The starting design is an antibody Fv modelled against a beta/gamma crystallin domain-containing protein from Kitasatospora.

Target: MSGANAVDRVDCGTRNDFAKVYNYGYGGRLCFANDGWMAVRIYNVDRIDAGNNRVVTYLGGGLGSWTVFNWEQYDFNSNQGHQVMMYDINLSRW

Starting design: VH: QVQLKQSGPGLVQPSQSLSITCTVSGFSLTDYDIHWVRQSPGKGLEWLGLIPEEDYTRYSPAFISRLSISEDNSKSQVFFKMNSLQADDTAIYFCARDEYDVEDIKIDYWGQGTSVTVSS VL: DIVMTQSQKFMSTTVGDRVSITCKASQNVGNKVAWYQQKPGQSPKLLIYSASTRHTGVPDRFTGSGSGTDFTLTISNMQSEDLADYFCQQMYKSYPYTFGGGTKLEIK

In silico complex, binder last:
Amino acid sequence: MSGANAVDRVDCGTRNDFAKVYNYGYGGRLCFANDGWMAVRIYNVDRIDAGNNRVVTYLGGGLGSWTVFNWEQYDFNSNQGHQVMMYDINLSRW
Amino acid sequence: QVQLKQSGPGLVQPSQSLSITCTVSGFSLTDYDIHWVRQSPGKGLEWLGLIPEEDYTRYSPAFISRLSISEDNSKSQVFFKMNSLQADDTAIYFCARDEYDVEDIKIDYWGQGTSVTVSS
Amino acid sequence: DIVMTQSQKFMSTTVGDRVSITCKASQNVGNKVAWYQQKPGQSPKLLIYSASTRHTGVPDRFTGSGSGTDFTLTISNMQSEDLADYFCQQMYKSYPYTFGGGTKLEIK
């Protein structure tokens, strides 16, 4: 059913294959798994590691829709010069 | 202290538009979502939509074709507009603040409500 | 859309009683349920969020419980000021964030 699949927030543990969001100066870590969509409000995001997911998200501050592909990373401090706000997360294996 | 103050009650003719302003104080719109909810005797409480920032809005599917939510953070105001009102849109319309963290939602402060009557 | 069902629209009670109000979700919503109190002419007031966490200032006679699909708001030692309408709401992952139909507590 379209929209019935939902992302889950999961314990990061020691796994690398989850989508991982670092925030609050890399002191915070949030992990997400399973294909689907989930509303979030994640503040002070430093970096997204996609793991084994295609991550699509909506970022605040005029950045809008953002994609991080499987096994890639995007660091907002390095590339944008600041942390960002994240409003949703969509995961797919493709 | 946190306050959400809504524009006053309205009488709306059928097929016209409804506009409500929610003016907030005691917090910044950049840090919180504002939700819109209406309440009617026949349908109870209905979630209409939300806005965390001016470029991001989400709407209930039932209202998306005629509802627009916007904000002006410099004035601490959120604007609600709904088009093509009919009699069954008669309700009390609320704005409410959401303390939203990761996946956890807490709608803790509500405006006083705006009573809207759509007369035929 | 997730449907939230409060099967009792009205419940009769007396001061000092223990009252339980139920809410059933049409699918698993984890613990993403809030409860609100509403008195005539007033806006809803948050009582419980995350199924069982009391909001600041809410008396401890209000207890939320449940997870998944079945949720309960319990009022122990019912007081006259507790006579009101009570609503549940789910806020599970995707929009819309739907409400139950409400339960009105009345004096017996």
């Amino acid at each position: 059913m379209s929209g019935a699949n939902a992302v889950d927030r999961v314990d990061c543990g020691t796994r690398n294959d989850f989508a991982k969001v670092y925030n609050y100066g890399y002191g915070g870590r949030l992990c997400f798994a399973n294909d689907g969509w989930m509303a979030v409000r994640i503040y002070n995001v430093d970096r997204i590691d996609a793991g084994n997911n295609r991550v699509v998200t909506y970022l605040g501050g005029g950045l809008g829709s953002w994609t991080v592909f499987n096994w890639e990373q995007y660091d907002f401090n390095s590339n944008q010069g600041h942390q960002v706000m994240m409003y949703d997360i969509n995961l797919s294996r493709w | 202290q946190v306050q959400l103050k809504q524009s006053g009650p309205g009488l709306v003719q059928p097929s016209q538009s409804l506009s409500i302003t929610c003016t907030v104080s005691g917090f910044s719109l950049t840090d919180y979502d504002i939700h819109w909810v209406r309440q009617s005797p026949g349908k109870g409480l209905e979630w209409l939509g939300l806005i965390p920032e001016e470029d991001y809005t989400r709407y209930s599917p039932a209202f998306i074709s005629r509802l627009s939510i916007s904000e002006d953070n410099s004035k601490s105001q959120v604007f609600f507009k709904m088009n093509s009102l009919q009699a069954d849109d008669t309700a009390i319309y609320f704005c409410a603040r959401d303390e939203y963290d990761v996946e956890d939602i807490k709608i803790d402060y509500w405006g006083q409500g705006t009573s809207v009557t759509v007369s035929s | 859309d997730i449907v939230m069902t409060q099967s009792q629209k009205f419940m009769s009670t007396t001061v000092g009683d223990r009252v339980s109000i139920t809410c059933k979700a049409s699918q698993n919503v984890g613990n993403k349920v809030a409860w609100y109190q509403q008195k005539p002419g007033q806006s809803p007031k948050l009582l419980i969020y995350s199924a069982s966490t009391r909001h600041t200032g809410v008396p401890d006679r209000f207890t939320g419980s449940g997870s998944g699909t079945d949720f309960t708001l319990t009022i122990s030692n019912m007081q006259s000021e507790d006579l009101a309408d009570y609503f549940c709401q789910q806020m599970y992952k995707s929009y819309p964030y739907t409400f139950g139909g409400g339960t009105k507590l009345e004096i017996k």

H: and L: mark the binder's heavy and light chains, numbered sequentially, and unprefixed residues are the target's. All structures and outcomes here are model predictions, not experimental results.

H:D33 forms a salt bridge with R41, and CDR-H2 lies against Y58, Y87 and D88. CDR-H3 runs along A39 to Y43 and reaches R9, L30 and M38. In CDR-L3, L:K93 pairs with D8, while L:S94 and L:Y95 rest on W37. Each variant is built on and compared with the reference, the best design so far.

## Variant 1

Does H:P52I+H:V102I do anything to binding?

Prediction: Not really, it is about neutral. H:I52 takes over proline's packing on R41 and Y87. H:I102, like valine, lies against R9 and L30 and keeps the backbone hydrogen bond to R41. Both sites seem to accommodate isoleucine, but the reference stays.

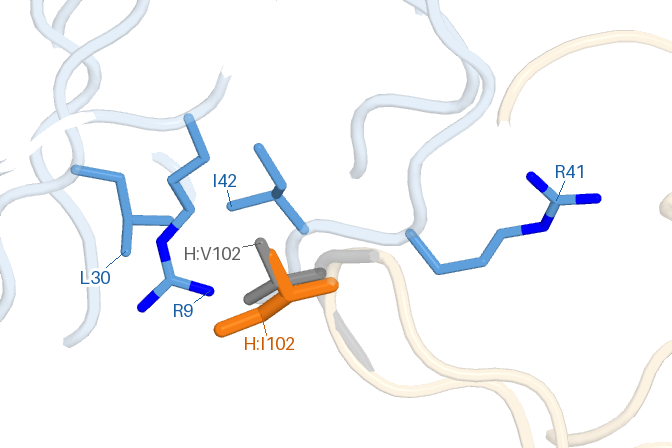
H:V102I beside R9, L30, R41 and I42, with the old side chain gray, the new orange and the target blue. In every panel, a dashed line is a polar contact in that particular model; the discussion ignores those that don't recur across predictions.

## Variant 2

Could H:P52I+L:S94Q weaken the interaction?

Prediction: Unlikely; it should strengthen it. In CDR-L3, serine only rested on W37. The longer glutamine keeps that contact, adds A6 and hydrogen-bonds to the backbone of A4, N5 and W37. Since H:I52 retains proline's partners, the amide's reach is the likelier explanation, though it is not tested alone. This variant becomes the reference.

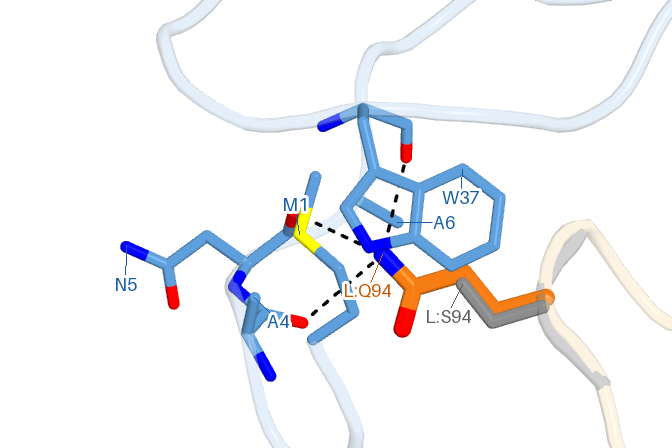
L:S94Q with A4, N5, A6 and W37.

## Variant 3

Is H:E53N+L:Y97P a help, a hindrance or neither?

Prediction: Neither, really. The shorter H:N53 gives up glutamate's hydrogen bond and packing with Y87, but H:D55 picks up both, perhaps compensating. L:Y97 only grazed A39, so proline has little contact to lose.

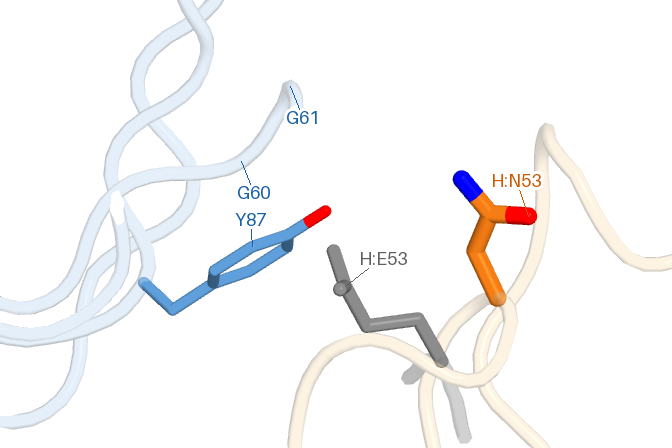
H:E53N near G60, G61 and Y87.

## Variant 4

Consider H:E53L+H:Y56S. Does it raise, lower or preserve binding?

Prediction: It roughly preserves it. H:L53 trades a hydrogen bond to Y87 for nonpolar contact with M85, still touching Y87. H:S56 loses tyrosine's contacts with Y58 and D88 but hydrogen-bonds to Y87, while L:Y95 gains a bond to D88. This patch appears to accept alternative partners.

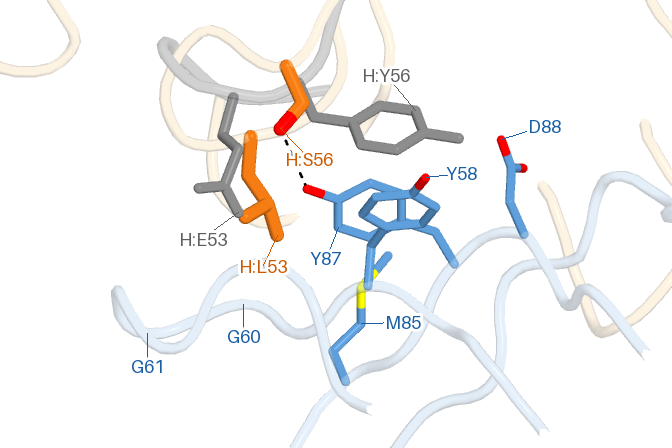
H:E53L and H:Y56S around Y58, M85, Y87 and D88.

## Variant 5

Does L:K93R+L:Y95M have any effect on binding?

Prediction: Yes, it weakens it greatly. In the reference, L:K93 lies along A6 and M38, pairs with D8 and bonds to the backbone of V7 and A39, while L:Y95 covers W37 and A39. Arginine is bulkier and methionine lacks a ring, but the variant cannot be placed reliably, so its contacts offer no explanation.

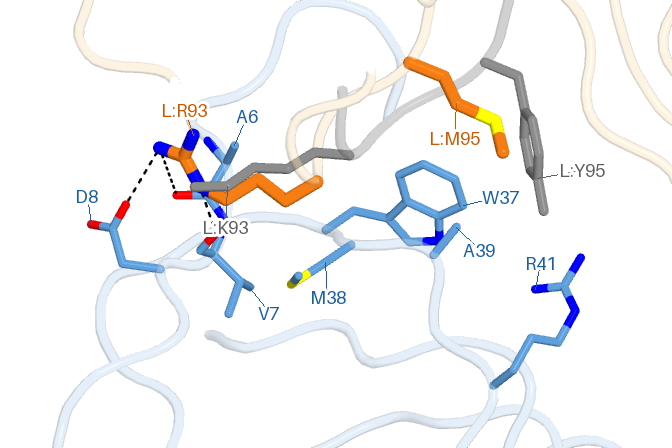
L:K93R and L:Y95M with A6, V7, D8, W37 and A39.

## Variant 6

Could H:D55L+L:K93T loosen the hold on the target?

Prediction: Yes, probably by a lot. L:T93 keeps M38 and the backbone bond to A39 but, short and uncharged, loses A6, V7 and the D8 salt bridge. In CDR-H2, H:L55 drops the backbone bond to Y58, and nearby H:V102 loses its bond to R41. The missing charge pair is a plausible cause among several.

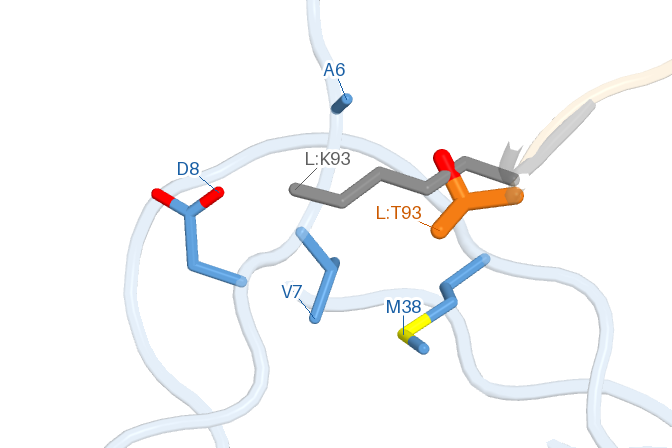
L:K93T beside A6, V7, D8 and M38.

## Variant 7

What is the verdict on H:D33V+H:D101N: help, hindrance or neither?

Prediction: A large hindrance. Valine cannot replace the salt bridge from H:D33 to R41. H:D98 forms one instead, and H:N101 engages Y43, which aspartate only skimmed, but H:Y100 loses A39. Removing acids around R41 probably costs more than this rearrangement recovers.

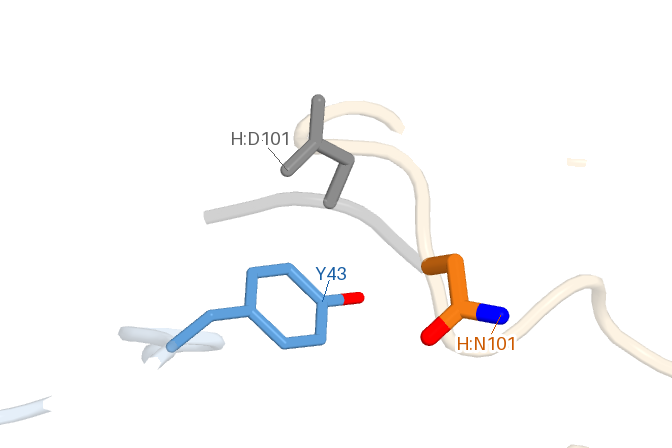
H:D101N by Y43, with the old binder laid onto the new pose.

## Variant 8

Consider H:D101E+L:K93Y. Does binding rise, fall or hold?

Prediction: It falls steeply. H:D101E lengthens an acid that scarcely met R41 and Y43, whereas L:K93Y puts a neutral ring in place of D8's positive partner. The latter looks more disruptive, but no dependable pose emerges to check this.

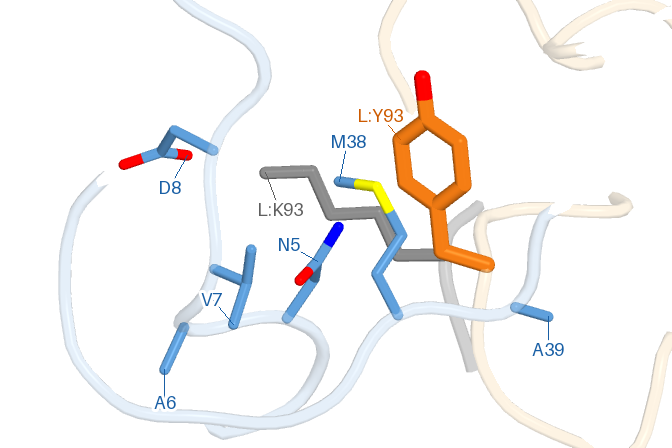
L:K93Y near A6, V7, D8, M38 and A39.

## Variant 9

Does L:K93R+L:Q94R change binding at all?

Prediction: Yes, it weakens it sharply. L:R93 keeps the D8 salt bridge and the bonds to V7 and A39, yet leaves A6. L:R94 still contacts N5 and W37 but loses A6 and glutamine's bonds to the A4 and N5 backbone. Positive charge alone seems insufficient here, and adjacent arginines may fit this loop poorly.

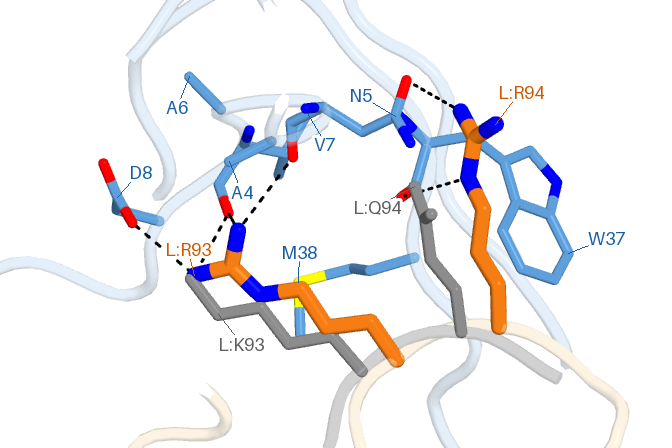
L:K93R and L:Q94R with A4, N5, A6, D8 and W37.

## Variant 10

Could H:Y56V+H:Y100K weaken the interaction?

Prediction: Yes, likely severely. H:Y100 spanned A39, V40 and R41 and made hydrogen bonds to A39 and Y43; lysine merely leans on Y43. H:V56 keeps only Y87, and H:V102 loses R9 and L30. Since serine was tolerated at H:56 in variant 4, suspicion falls on replacing the CDR-H3 ring with a positive chain beside R41.

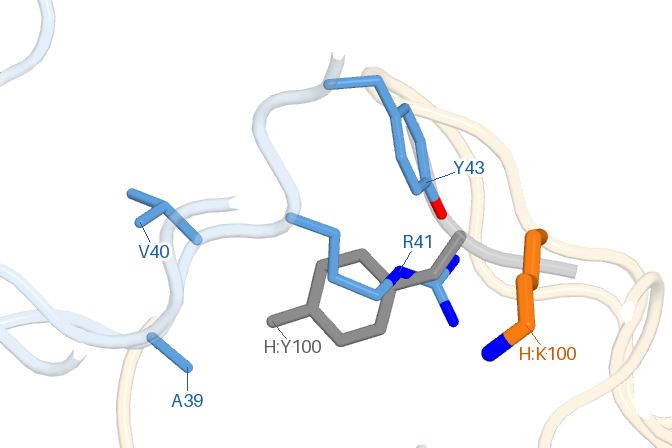
H:Y100K with A39, V40, R41 and Y43.

## Variant 11

Does H:I52T+H:E103L help, hinder or do neither?

Prediction: It hinders. H:T52 stays on Y87 and swaps packing against R41 for a hydrogen bond. H:L103 loses glutamate's salt bridge to R9 and its contact with M38. An exposed arginine generally suits an acid better than leucine, though either substitution could contribute.

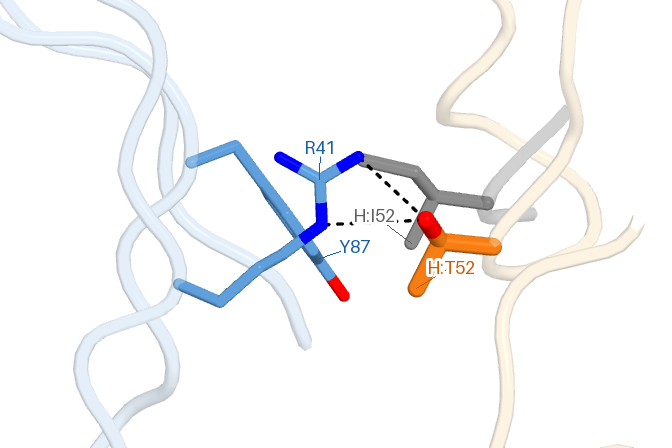
H:I52T with R41 and Y87.

## Variant 12

Consider H:I52L+H:Y56M. Does it raise, lower or preserve affinity?

Prediction: It preserves it, more or less. H:L52 keeps Y87 and leaves R41, which gains contacts from H:D31 and H:D33. H:M56 still lies on Y58 and Y87 but loses D8's distant counterpart on this face, D88. Nonpolar cover of these rings may be enough.

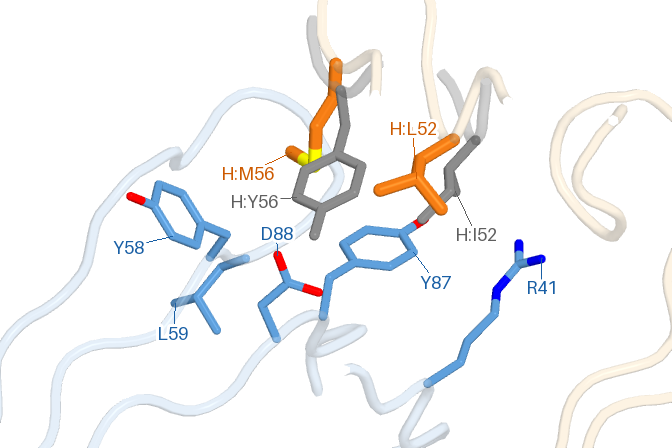
H:I52L and H:Y56M around R41, Y58, Y87 and D88.

## Variant 13

Does H:Y100R+L:Q94G do anything to binding?

Prediction: Yes, it weakens it greatly. H:R100 stays against V40 and R41 but loses the hydrogen bonds to A39 and Y43, and brings like charges together. L:G94 has no side chain to reach A4, N5 or A6 and hardly meets W37. Both changes strip contacts, so neither can be singled out.

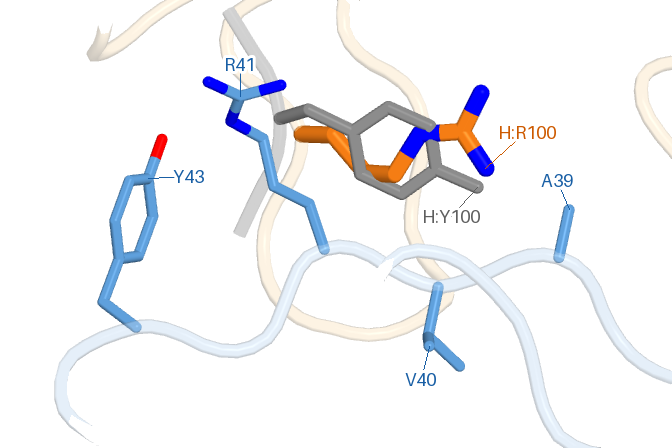
H:Y100R with A39, V40, R41 and Y43.

## Variant 14

Could H:V102Y+L:Y95K reduce binding?

Prediction: Yes, it likely reduces it drastically. Tyrosine may crowd valine's place against R9 and L30, and lysine replaces the ring on W37 and A39 with a charged chain. These remain guesses, because the modelled placement is unreliable.

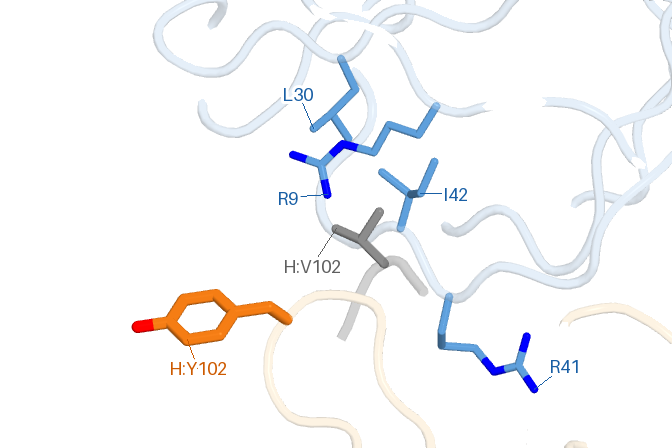
H:V102Y near R9, L30 and R41, with the variant laid onto the earlier design's pose.

## Variant 15

Is H:Y32H+H:V102I a help, a hindrance or neither?

Prediction: A help. Neither tyrosine nor histidine at H:32, in CDR-H1, touches the target consistently, and H:I102 keeps valine's contacts with R9, L30 and R41. The contacts do not explain the gain. Isoleucine may fill its site better, but its pairing in variant 1 was neutral, so credit stays with the combination. This becomes the reference.

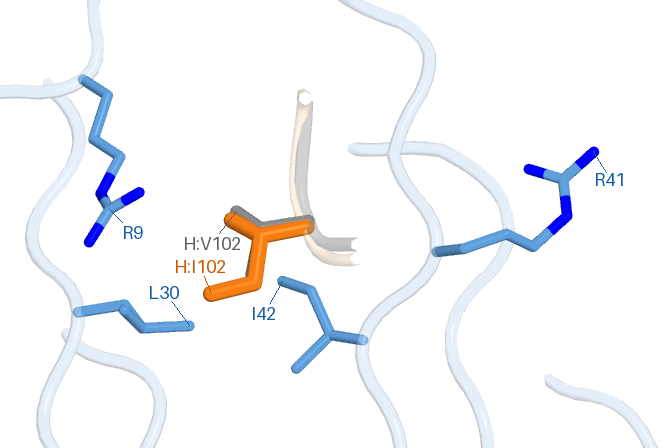
H:V102I beside R9, L30, R41 and I42.

## Variant 16

Consider H:D31T+L:Y95F. Does binding go up, go down or stay level?

Prediction: It goes down. H:T31 brushes Y43 as aspartate did, and L:F95 sits on W37 and A39 as tyrosine did. The lost charge or hydroxyl may matter, but the unchanged contacts do not show how.

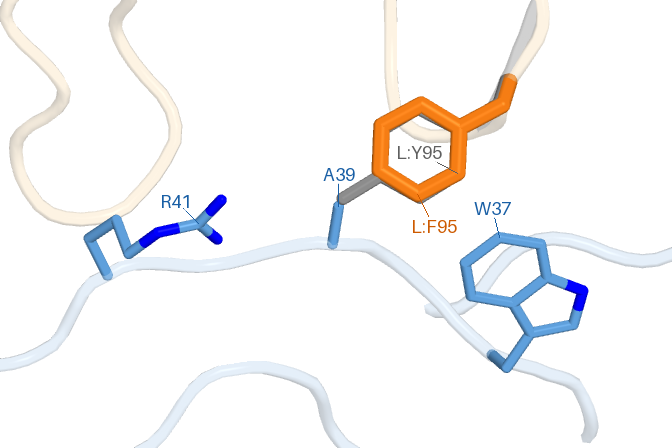
L:Y95F with W37, A39 and R41.

## Variant 17

Does H:D33N+H:D101N affect binding?

Prediction: Yes, it weakens it. H:N33 resembles aspartate in shape but lacks its charge, and the R41 salt bridge disappears. H:N101 remains at the fringe of R41 and Y43. As in variant 7, R41 seems to prefer acidic neighbours, although both variants carry H:D101N, so the positions cannot be separated.

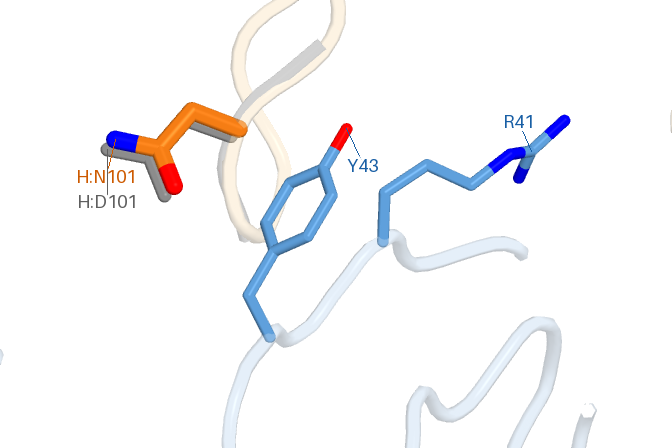
H:D101N near R41 and Y43.

## Variant 18

Could H:D31E+H:Y100N weaken the interaction?

Prediction: Yes, likely by a wide margin. H:E31 loses only a faint touch on Y43. H:N100 keeps the backbone bond to Y43 but abandons A39, V40 and R41, while H:I102 and H:E103 lose packing on R9. With lysine and arginine also faring badly in their pairings, the tyrosine probably helps seat all of CDR-H3.

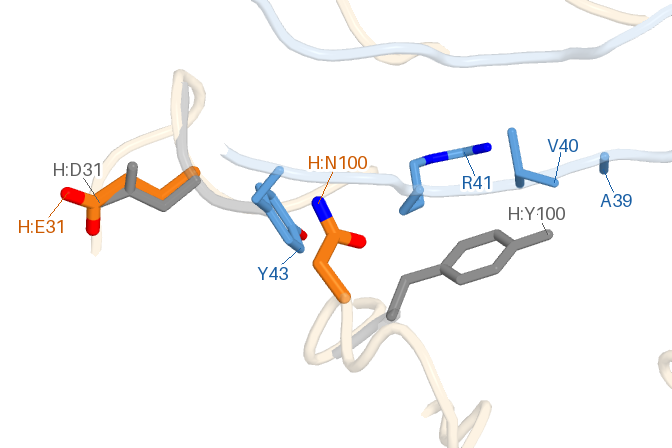
H:Y100N and H:D31E with A39, V40, R41 and Y43.

## What the predictions favor

The best design is variant 15, carrying H:Y32H+H:P52I+H:V102I+L:S94Q. It has a confidently modelled interface and is predicted to bind far better than the start.

Final design: VH: QVQLKQSGPGLVQPSQSLSITCTVSGFSLTDHDIHWVRQSPGKGLEWLGLIIEEDYTRYSPAFISRLSISEDNSKSQVFFKMNSLQADDTAIYFCARDEYDIEDIKIDYWGQGTSVTVSS VL: DIVMTQSQKFMSTTVGDRVSITCKASQNVGNKVAWYQQKPGQSPKLLIYSASTRHTGVPDRFTGSGSGTDFTLTISNMQSEDLADYFCQQMYKQYPYTFGGGTKLEIK

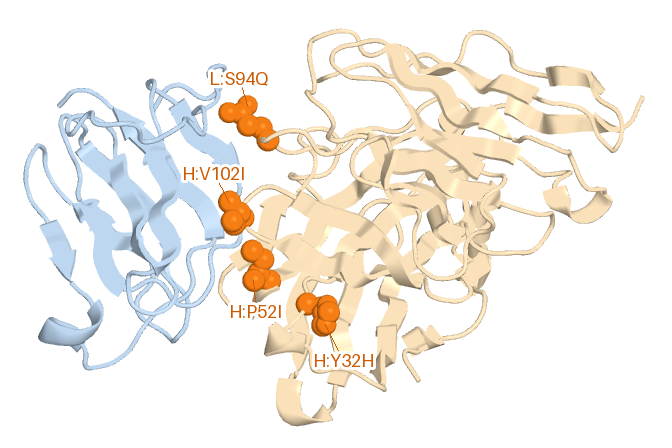
The final complex, with the target pale blue, the binder pale orange and side chains changed from the start as orange spheres.

Substitutions came in pairs, so preferences at single positions are inferences. The predictions favor matching the target's charges: aspartate at H:33 for R41, glutamate at H:103 for R9 and lysine at L:93 for D8. H:R58 also pairs with D88, but was never varied.

Along the W37 to Y43 stretch, they favor tyrosines at H:100 and L:95, with glutamine at L:94 reaching the backbone of N5 and W37. H:102 suits a branched nonpolar side chain against R9 and L30. The patch around Y87 is more forgiving, accepting proline, isoleucine or leucine at H:52 and several replacements at H:53 and H:56.

They argue against neutralizing the acids near R41 and R9, replacing the tyrosine at H:100 or L:95, or exchanging L:K93, even for arginine.